Researcher: The surface the binder covers is a patch of helices and loops where acidic and basic side chains sit close together, with a few greasy ones between them. It belongs to a CopY family transcriptional regulator from unclassified Theionarchaea; the chain shown may be one domain of it. The binder is a nanobody, and both chains are numbered sequentially, not by an antibody scheme.

Target sequence: MITDRLGPLERTIMEVFWEKKQADARDVYFELNRKKKIAYTTINTTLTRLHKKGLLKRKLVKGRGGHRYIYTIAKSKPKYIDHVIGSTIDDLLMRFGTRTISYFSESLNLSEKDVEKLRARLKELSHE

Starting nanobody: EVQLVESGGGLVQAGGSLRLSCVASGIVLSNGASAWYRQPPGNERDWVATILNDRTKYADSVKGRFTVSRDNAKNTLYLQMNSLEPEDTATYYCWDRWDKIWGQGTLVTVSS

Structure prediction before any mutation:
């Protein structure tokens, strides 16, 4: 999951939203096409994917010209990064158990307090 | 609003099967680890199973009988419970590791 969280286009679009907070597909299209030609339909598909991943919220807005989605960020960039790091640690803990803790303790000279935090986290995941 | 809603509990005879569901709203279950816990009457809440990505882990007491799974498109966590025993009687809770939220629980009663 963590390794394929955001593809290149998804990341580029998220950087726009972390700066602007809110945009519709036309805003994103204009912003991205200043440097590189990207089809409008590709941008719409990617926005839908980011919404399904929980990174953008959207609201359907009805106007005289039809319906469009206005997208807003669901998660700040620091919060997203924290989530990615935390999920990676959890994956290592589920994959390798206490060996993950031993490696971090030795490689990073972790305090006993920090080691106990990792042990508690492993226990929450698998009761080891 | 953020919530986890369990369903599928009920009364079942020993040896029977049930499938529990936990529908999440306001969070995305596939962003982190999800788990099932259970609380037998008069006892503490016990861990049952965890799923993170394609990895699953089970308490020894349920291995081979219970299967945890997740449908990311429906944002739903499942627990398939087979070969139920009276000792499986409990309120079953869905838990999201990252947001640290619990559902309200669904009661499973296994009669002999």
């Amino acid at each position: 999951m963590i390794t394929d969280r955001l593809g290149p286009l998804e990341r580029t679009i998220m950087e726009v939203f972390w700066e602007k907070k809110q945009a519709d597909a036309r805003d994103v299209y204009f912003e991205l096409n200043r440097k590189k030609k990207i089809a409008y339909t590709t941008i719409n598909t990617t926005l839908t994917r980011l919404h399904k991943k929980g990174l953008l919220k959207r609201k359907l807005v009805k106007g005289r010209g039809g319906h469009r989605y206005i997208y807003t960020i669901a998660k700040s960039k620091p919060k997203y990064i924290d989530h990615v790091i935390g999920s990676t640690i959890d994956d290592l803990l589920m994959r390798f158990g206490t060996r993950t803790i031993s490696y971090f303790s030795e490689s990073l000279n972790l305090s006993e307090k920090d080691v106990e935090k990792l042990r508690a986290r492993l226990k929450e995941l698998s009761h080891e | 609003e953020v919530q986890l809603v369990e369903s599928g509990g009920g009364l079942v005879q020993a040896g029977g099967s049930l499938r529990l569901s936990c529908v999440a709203s306001g969070i995305v279950l596939s962003n982190g680890a999800s788990a099932w816990y259970r609380q037998p009457p008069g006892n503490e809440r016990d861990w049952v199973a965890t799923i993170l990505n394609d990895r699953t882990k089970y308490a020894d007491s349920v291995k081979g009988r219970f299967t945890v799974s997740r449908d990311n498109a429906k944002n739903t966590l499942y627990l398939q419970m087979n070969s139920l025993e009276p000792e499986d009687t409990a309120t079953y809770y869905c838990w999201d590791r990252w947001d640290k939220i619990w559902g309200q629980g669904t009661l499973v009663t296994v009669s002999s």

What holds the starting complex together?

Modeller: Everything here is computed, structures and binding effects alike; nothing has been measured. In the model, the binder's CDR2 lies along the target helix carrying Asp90, Asp91, Met94 and Arg95. CDR3 places Arg97 between the target's Asp90 and Glu124, with Trp98 near His83. In CDR1, the binder's Asn31 reaches the target's Arg5, His83 and Ser87.

Researcher: Start in CDR2. What does Arg55 to Val do?

Modeller: Arg55 to Val is expected to enhance affinity, so this variant becomes the baseline. The old arginine forms a salt bridge with the target's Asp91 but also sits close to the target's Arg95, which has the same charge. Valine gives up the salt bridge yet still rests against the target's Met94 and Arg95, while the binder's Asp54 now pairs with that Arg95. A likely reason is relief from the clash of like charges.

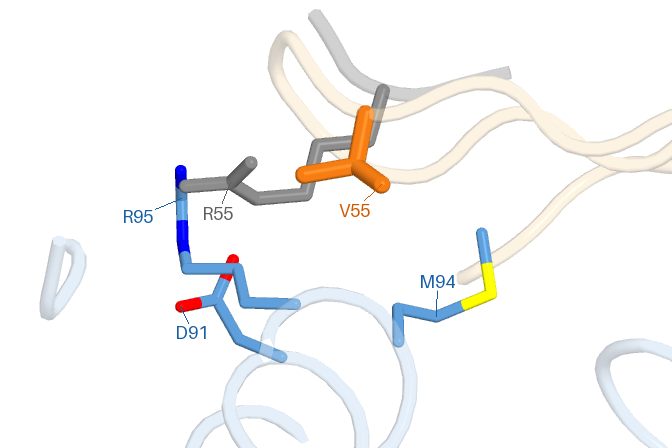
Close-up of Arg55 to Val, with the old side chain in gray, the new one in orange and the target's Asp91, Met94 and Arg95 in blue. Only one of the repeated predictions is pictured each time, with dashes for its possible hydrogen bonds; the text goes by what most predictions agree on, which may be fewer bonds.

Researcher: Now two edits together: Ser34 to Thr in CDR1, and Val55 back to Arg.

Modeller: Paired, Ser34 to Thr and Val55 to Arg are expected to reduce affinity, and the baseline stays. Residue 34 has no lasting target contact in either form. Arg55 regains its salt bridge with the target's Asp91 and its uneasy closeness to Arg95, and the binder's Asp54 loses its own bridge to Arg95. The pair can't be split here, but the previous comparison, which isolates position 55, also favors valine.

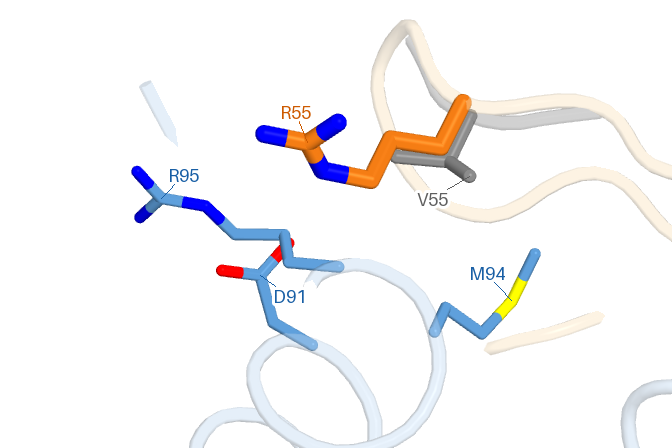
Close-up of Val55 to Arg beside the target's Asp91, Met94 and Arg95.

Researcher: Moving to CDR3, what about Arg97 to Tyr?

Modeller: For Arg97 to Tyr, affinity is expected to stay about the same, so the baseline is kept. Arginine bridges the target's Asp90 and Glu124, though the target's Arg121 is close by. Tyrosine drops both salt bridges, forms a hydrogen bond to the backbone of Glu124 and still touches Glu124 and Leu125. Perhaps losing the attraction and losing the nearby repulsion roughly cancel.

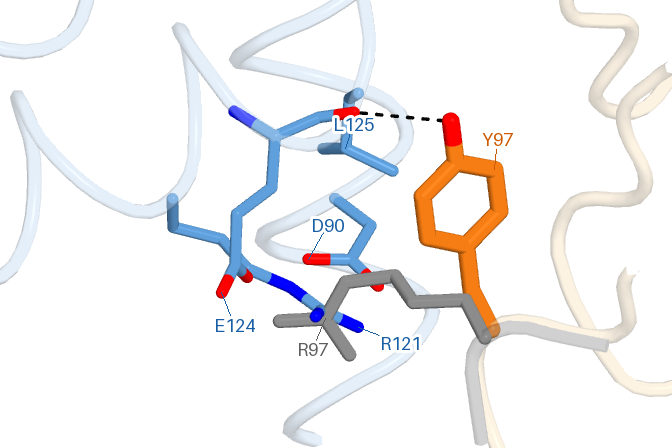
Close-up of Arg97 to Tyr, with the target's Asp90, Arg121, Glu124 and Leu125.

Researcher: Next, Gly26 to Leu in CDR1 together with Leu52 to Tyr in CDR2?

Modeller: This double variant, Gly26 to Leu with Leu52 to Tyr, is expected to enhance affinity and becomes the baseline. Glycine 26 touches nothing steadily; leucine lies on the target's Lys52. Tyr52 keeps leucine's contacts with the target's Asp90, Asp91 and Met94, and adds hydrogen bonds to Arg5 and the backbone of Ser87. The added side-chain bulk probably helps, but nothing here says which edit matters more.

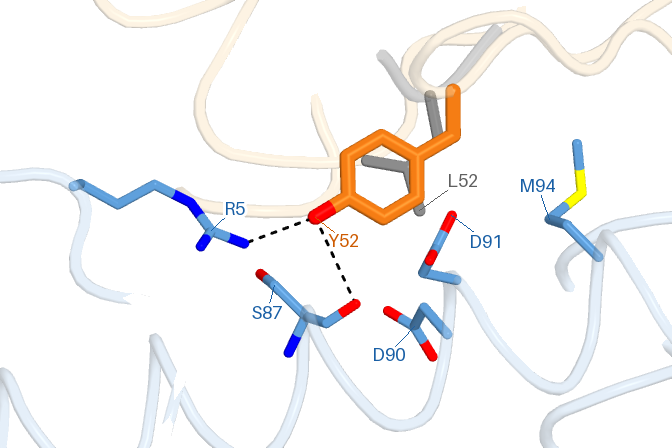
Close-up of Leu52 to Tyr, with the target's Arg5, Ser87, Asp90, Asp91 and Met94.

Researcher: Ile51, also in CDR2, to Leu?

Modeller: Ile51 to Leu is expected to reduce affinity sharply, leaving the baseline as it is. The isoleucine only grazes the target's Met94, and with leucine the model no longer settles on a trustworthy placement. Contacts therefore can't explain the drop, and nor can size, since the two side chains have the same number of atoms.

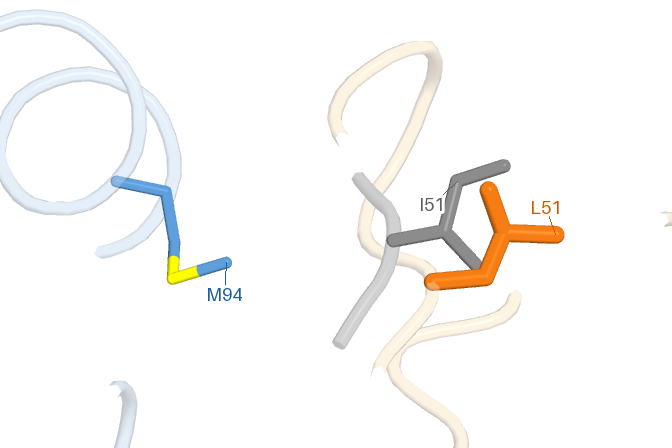
Close-up of Ile51 to Leu near the target's Met94.

Researcher: And Tyr52 to Lys?

Modeller: A reduction in affinity is expected from Tyr52 to Lys, so the baseline holds. Lysine gains a salt bridge with the target's Asp91 and keeps a hydrogen bond to Ser87, but it swaps tyrosine's hydrogen bond with the target's Arg5 for two positive charges side by side. That repulsion is a plausible cause. The binder's Trp98 also loses its contacts with the target's Tyr80, Val84 and Ser87.

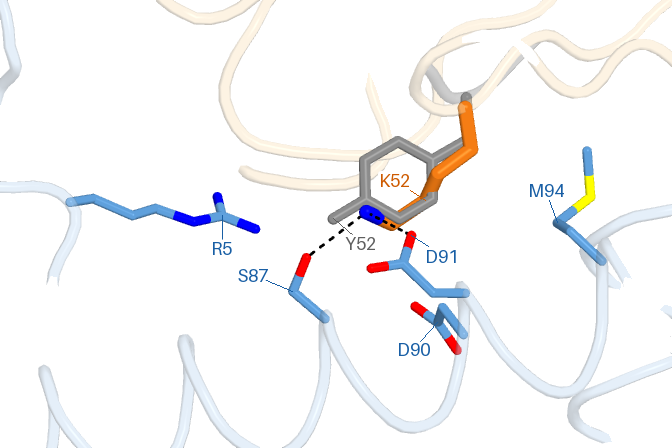
Close-up of Tyr52 to Lys among the target's Arg5, Ser87, Asp90, Asp91 and Met94.

Researcher: Consider Ile51 to Trp in CDR2 with Trp98 to Arg in CDR3.

Modeller: Together, Ile51 to Trp and Trp98 to Arg are expected to reduce affinity sharply; the baseline is unchanged. Before the edits, the binder's Trp98 lies against the target's Tyr80, His83, Val84 and Ser87, and its backbone hydrogen-bonds to His83. Afterwards neither new residue can be placed reliably. Losing a large aromatic side chain from that pocket of contacts may well hurt, but the two edits can't be separated.

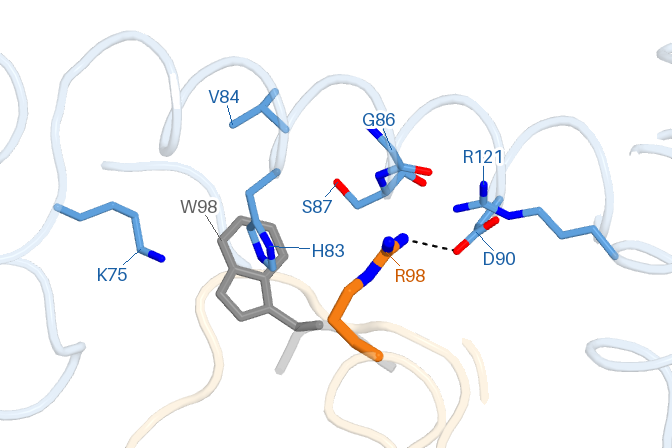
Close-up of Trp98 to Arg, with the target's Lys75, His83, Val84, Gly86, Ser87, Asp90 and Arg121.

Researcher: Back in CDR1, what of Leu26 to His plus Val28 to Ile?

Modeller: Leu26 to His and Val28 to Ile, made together, are expected to reduce affinity sharply, so the baseline stays put. Histidine 26 loses leucine's contact with the target's Lys52. Isoleucine 28 does more than valine, touching the target's Lys52 and Lys53, yet the neighboring Ile27 of the binder lets go of Lys52. One inference is that a polar ring replaces leucine's greasy contact poorly, though the share of each edit is unknown.

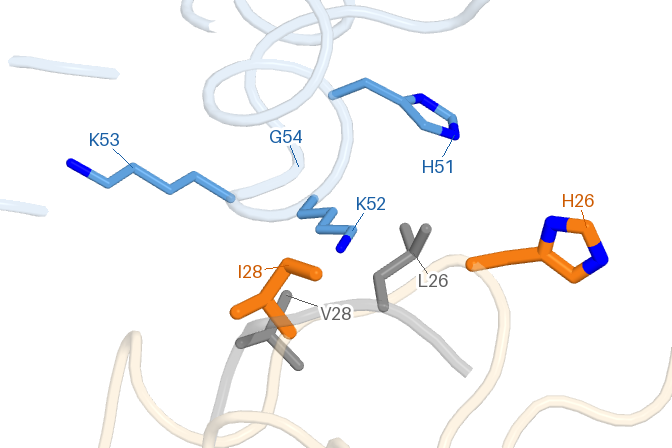
Close-up of Val28 to Ile and Leu26 to His, with the target's His51, Lys52, Lys53 and Gly54.

Researcher: Try Val28 to Thr with Tyr52 to Leu, which restores the starting residue at 52.

Modeller: Val28 to Thr with Tyr52 to Leu is expected to enhance affinity, and this variant is the new baseline. Threonine's side chain hydrogen-bonds to the backbone of the target's Lys53, which valine only brushes; a polar group can do that where valine can't. Leu52 gives up tyrosine's hydrogen bonds but still lies on the target's Asp90, Asp91 and Met94. Elsewhere, the binder's Asp99 gains a salt bridge with the target's Lys75, while Lys57 loses one with Glu128. The credit remains shared.

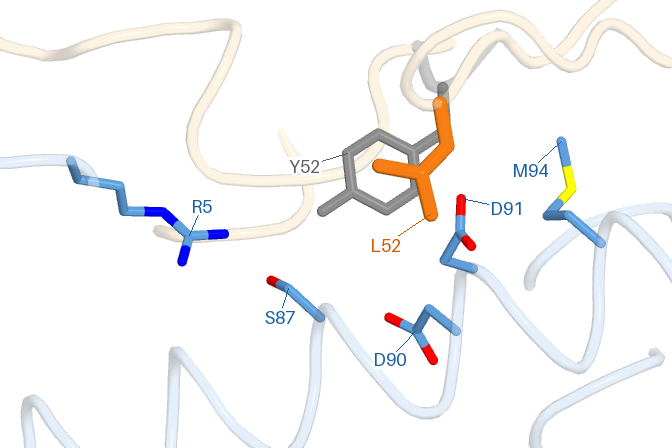
Close-up of Tyr52 to Leu, with the target's Arg5, Ser87, Asp90, Asp91 and Met94.

Researcher: Two more in CDR1: Leu26 to Val and Asn31 to Asp?

Modeller: Affinity is expected to fall sharply with Leu26 to Val and Asn31 to Asp combined, and the baseline is retained. Leu26 now rests on the target's His51; the shorter valine doesn't reach it. Asn31's backbone hydrogen bonds to the target's Arg5 and Ser87 weaken to passing contact with aspartate. Lost reach at 26 is one possible reason, but neither edit is isolated.

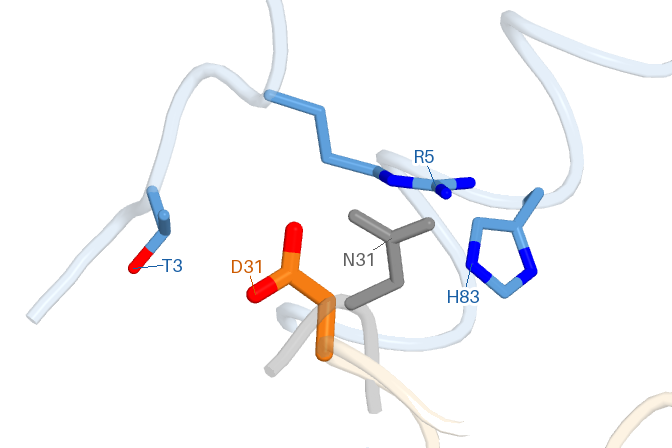
Close-up of Asn31 to Asp, with the target's Thr3, Arg5 and His83.

Researcher: Asn31 to Leu on its own, then?

Modeller: Asn31 to Leu is expected to reduce affinity sharply, so the baseline carries on. That is odd at first sight, because leucine touches the target's Arg5, Tyr80 and His83, where asparagine offers only backbone hydrogen bonds, to Arg5 and Ser87. The bond to Arg5 is lost, and the binder's Trp98 comes away from the target's Tyr80 and Val84. The contacts don't fully account for so large a drop.

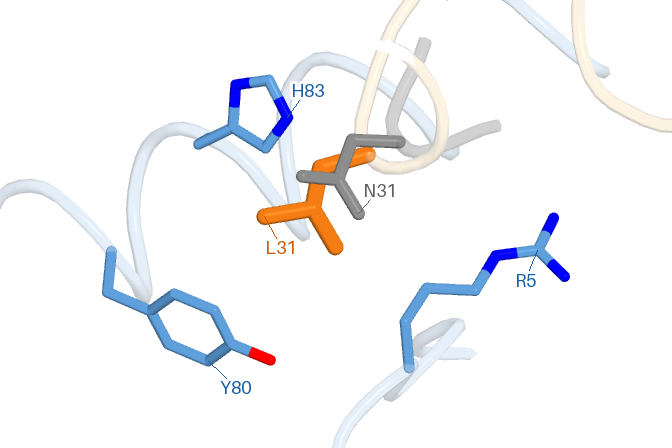
Close-up of Asn31 to Leu, with the target's Arg5, Tyr80 and His83.

Researcher: What about Leu26 to Gly alongside Val55 to Ile in CDR2?

Modeller: Leu26 to Gly alongside Val55 to Ile is expected to reduce affinity sharply, and the baseline does not move. Glycine has no side chain to lie on the target's His51. Isoleucine 55 keeps valine's contacts with the target's Met94 and Arg95 and adds Asp91, so the missing bulk at 26 looks the likelier cause. Still, that is inferred from a double edit.

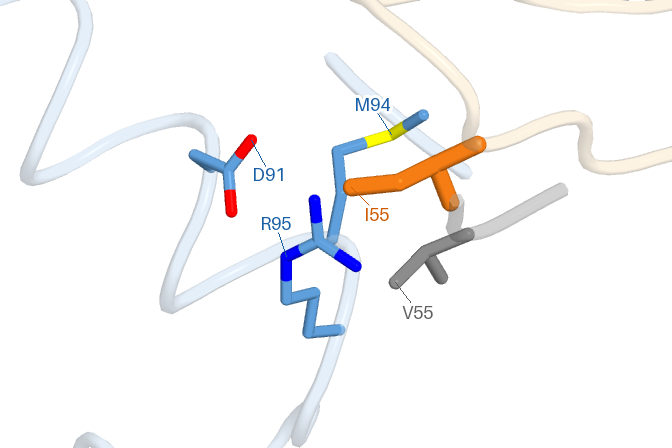
Close-up of Val55 to Ile beside the target's Asp91, Met94 and Arg95.

Researcher: Returning to 31, is Asn31 to Phe any different?

Modeller: With Asn31 to Phe, the variant is expected to enhance affinity and becomes the baseline. Phenylalanine keeps both backbone hydrogen bonds, to the target's Arg5 and Ser87, and its ring covers Arg5, Lys53 and Leu55, none of which asparagine's side chain covers. A large aromatic ring suits a surface that mixes positive and greasy groups, which is probably why it does well. The binder's Lys57 also regains its salt bridge with the target's Glu128.

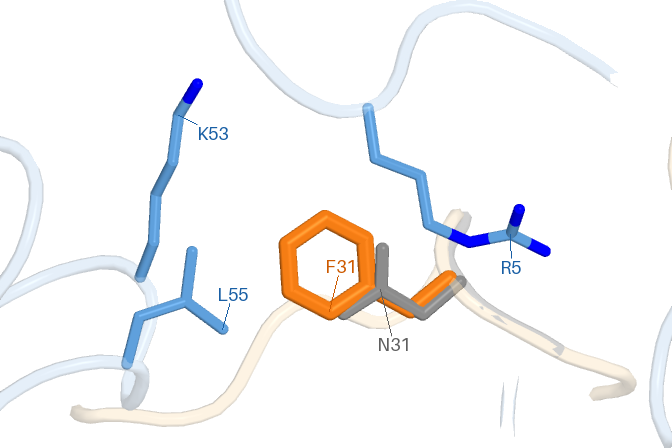
Close-up of Asn31 to Phe, with the target's Arg5, Lys53 and Leu55.

Researcher: Does Arg97 to Tyr behave as before in this new background?

Modeller: No: here Arg97 to Tyr is expected to reduce affinity sharply, and the baseline stands. The local exchange is much as before, with salt bridges to the target's Asp90 and Glu124 traded for a hydrogen bond to the backbone of Glu124. This time, though, the binder's Leu26 loses the target's Lys52, and Trp98 loses Arg5 and Tyr80. Arginine's charge suits the acidic pair, but since the same swap was neutral earlier, the background must matter too.

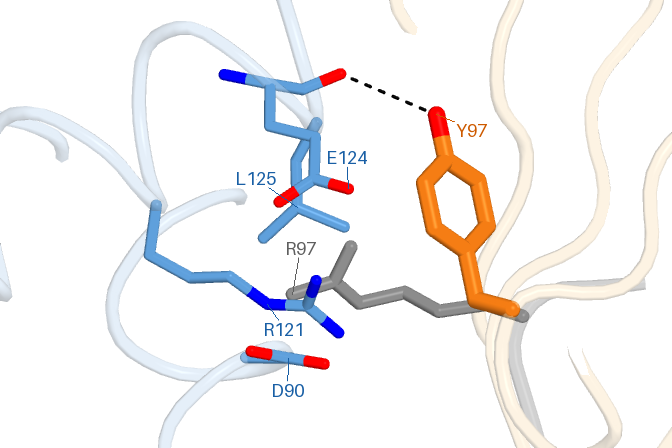
Close-up of Arg97 to Tyr in the later background, with the target's Asp90, Arg121, Glu124 and Leu125.

Researcher: Leu52 to Val is a small trim. What happens?

Modeller: Leu52 to Val is expected to reduce affinity sharply, so the baseline remains. Valine touches the same target residues, Asp90, Asp91 and Met94, so its own contacts don't explain the result. The differences lie in CDR1, where the binder's Leu26 loses the target's Lys52 and Phe31 loses Lys53 and its backbone hydrogen bond to Arg5. Valine's smaller size may be felt there indirectly.

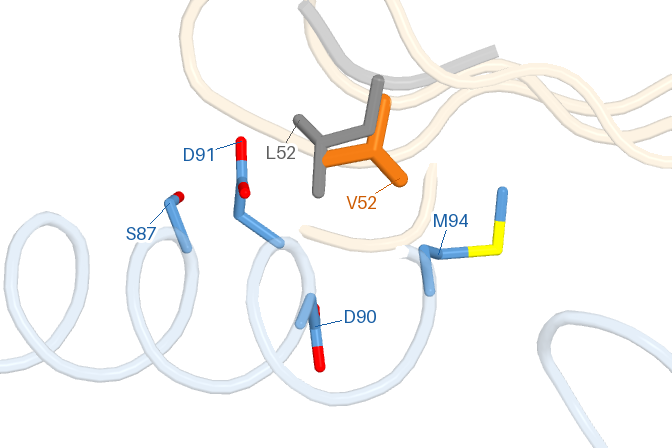
Close-up of Leu52 to Val, with the target's Ser87, Asp90, Asp91 and Met94.

Researcher: Would a bigger ring matter, as in Phe31 to Trp?

Modeller: Phe31 to Trp is expected to leave affinity about the same, and the baseline is kept. Tryptophan preserves the backbone hydrogen bonds to the target's Arg5 and Ser87 and the contacts with Arg5, Lys53 and Leu55, adding only Leu6. Both side chains are large and aromatic, which fits their similar standing.

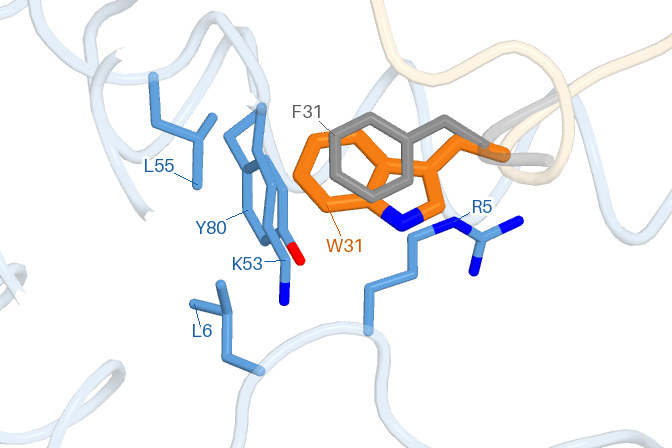
Close-up of Phe31 to Trp, with the target's Arg5, Leu6, Lys53, Leu55 and Tyr80.

Researcher: Now Leu26 to Thr with Lys57 to Asn, at the far end of CDR2?

Modeller: Leu26 to Thr and Lys57 to Asn together are expected to reduce affinity sharply; the baseline is untouched. Threonine shifts from the target's His51 and Lys52 to Gly54. Asparagine keeps contact with the target's Ser126 but loses Met94 and the salt bridge with Glu128, as expected for a side chain without a charge. Either loss could matter, and the variant doesn't separate them.

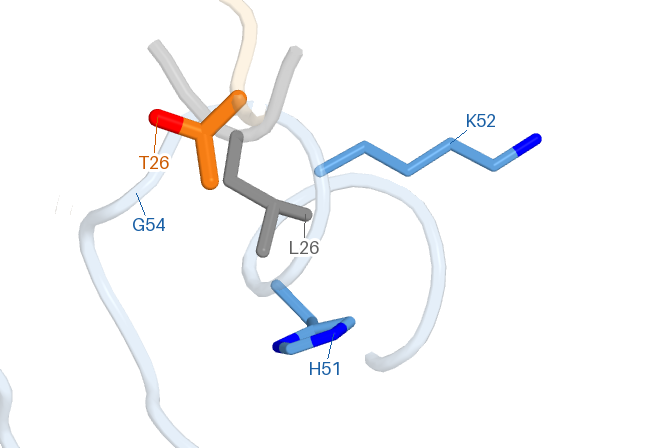
Close-up of Leu26 to Thr, with the target's His51, Lys52 and Gly54.

Researcher: Phe31 back to Asn, plus Asn53 to Gly in CDR2?

Modeller: Phe31 to Asn with Asn53 to Gly is expected to reduce affinity, so the baseline stays. Asn31 keeps the backbone hydrogen bonds but loses the ring's cover over the target's Arg5, Lys53 and Leu55. Gly53 loses a contact with the target's Met1 and a hydrogen bond to Asp91. The earlier single edit at 31 already favors phenylalanine; what glycine adds to the loss is unclear.

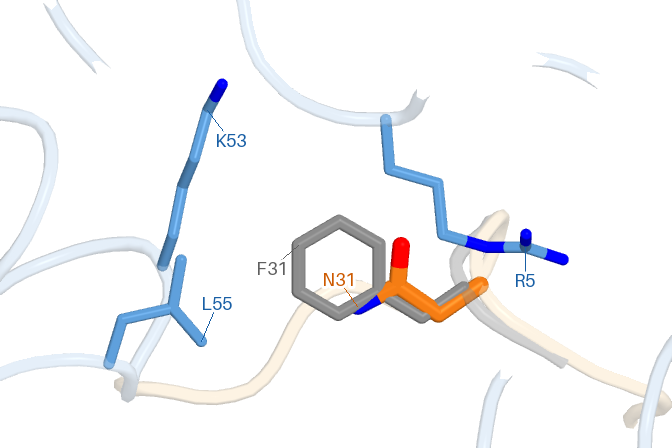
Close-up of Phe31 to Asn, with the target's Arg5, Lys53 and Leu55.

Researcher: And Ile51 to Val?

Modeller: Ile51 to Val is expected to make little difference to affinity, and the baseline is retained. Both side chains only skim the target's Met94. They are also both greasy and branched next to the backbone, unlike leucine, so shape may matter more than contact at this position.

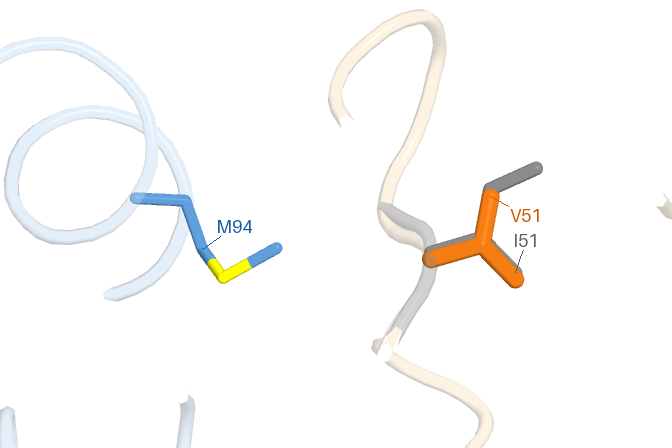
Close-up of Ile51 to Val near the target's Met94.

Researcher: Which design stands at the end?

Modeller: The overall best is the variant made by Asn31 to Phe. It differs from the start by Gly26 to Leu, Val28 to Thr, Asn31 to Phe and Arg55 to Val, and its predicted affinity is far higher than the start's.

Final design: EVQLVESGGGLVQAGGSLRLSCVASLITLSFGASAWYRQPPGNERDWVATILNDVTKYADSVKGRFTVSRDNAKNTLYLQMNSLEPEDTATYYCWDRWDKIWGQGTLVTVSS

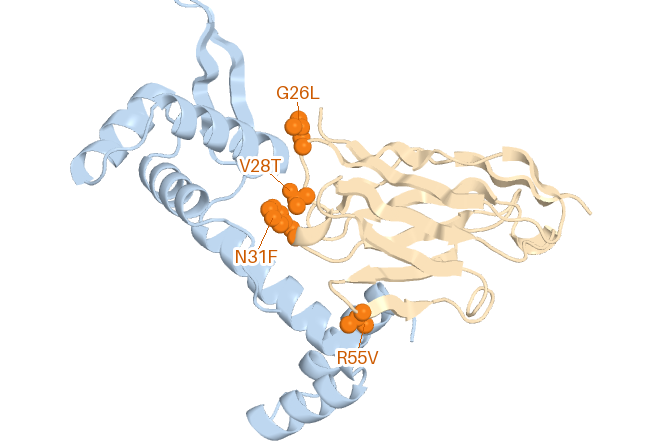
The whole final complex, with the target in pale blue, the binder in pale orange and the side chains that differ from the start as orange spheres.

Researcher: So what does this target want from a binder?

Modeller: In CDR1, the predictions favor a large aromatic at 31, phenylalanine or tryptophan, over the target's Arg5, Lys53 and Leu55; asparagine is weaker and leucine much weaker. They also favor leucine at 26, against the target's His51 and Lys52. Histidine, valine, glycine and threonine there all go with sharp drops, though always beside a second edit. Threonine at 28 looks useful for the backbone of the target's Lys53, with the same caution.

In CDR2, valine at 55 is preferred to arginine, whose charge crowds the target's Arg95. Leucine suits 52: valine is much weaker, and lysine falls below tyrosine, itself seen only in pairs. Position 51 accepts isoleucine or valine but not leucine. Lys57, facing the target's Glu128, and Asn53, near Asp91, seem worth keeping, though neither is tested alone.

In CDR3, Arg97 answers the target's Asp90 and Glu124, and matters more in the later background than in the early one. Trp98 fills the area around the target's Tyr80, His83 and Val84, and its one replacement comes with another edit. Overall, avoid placing positive charge beside the target's Arg5 or Arg95, trimming the greasy side chains at 26 and 52, or assuming that an extra contact means higher predicted affinity.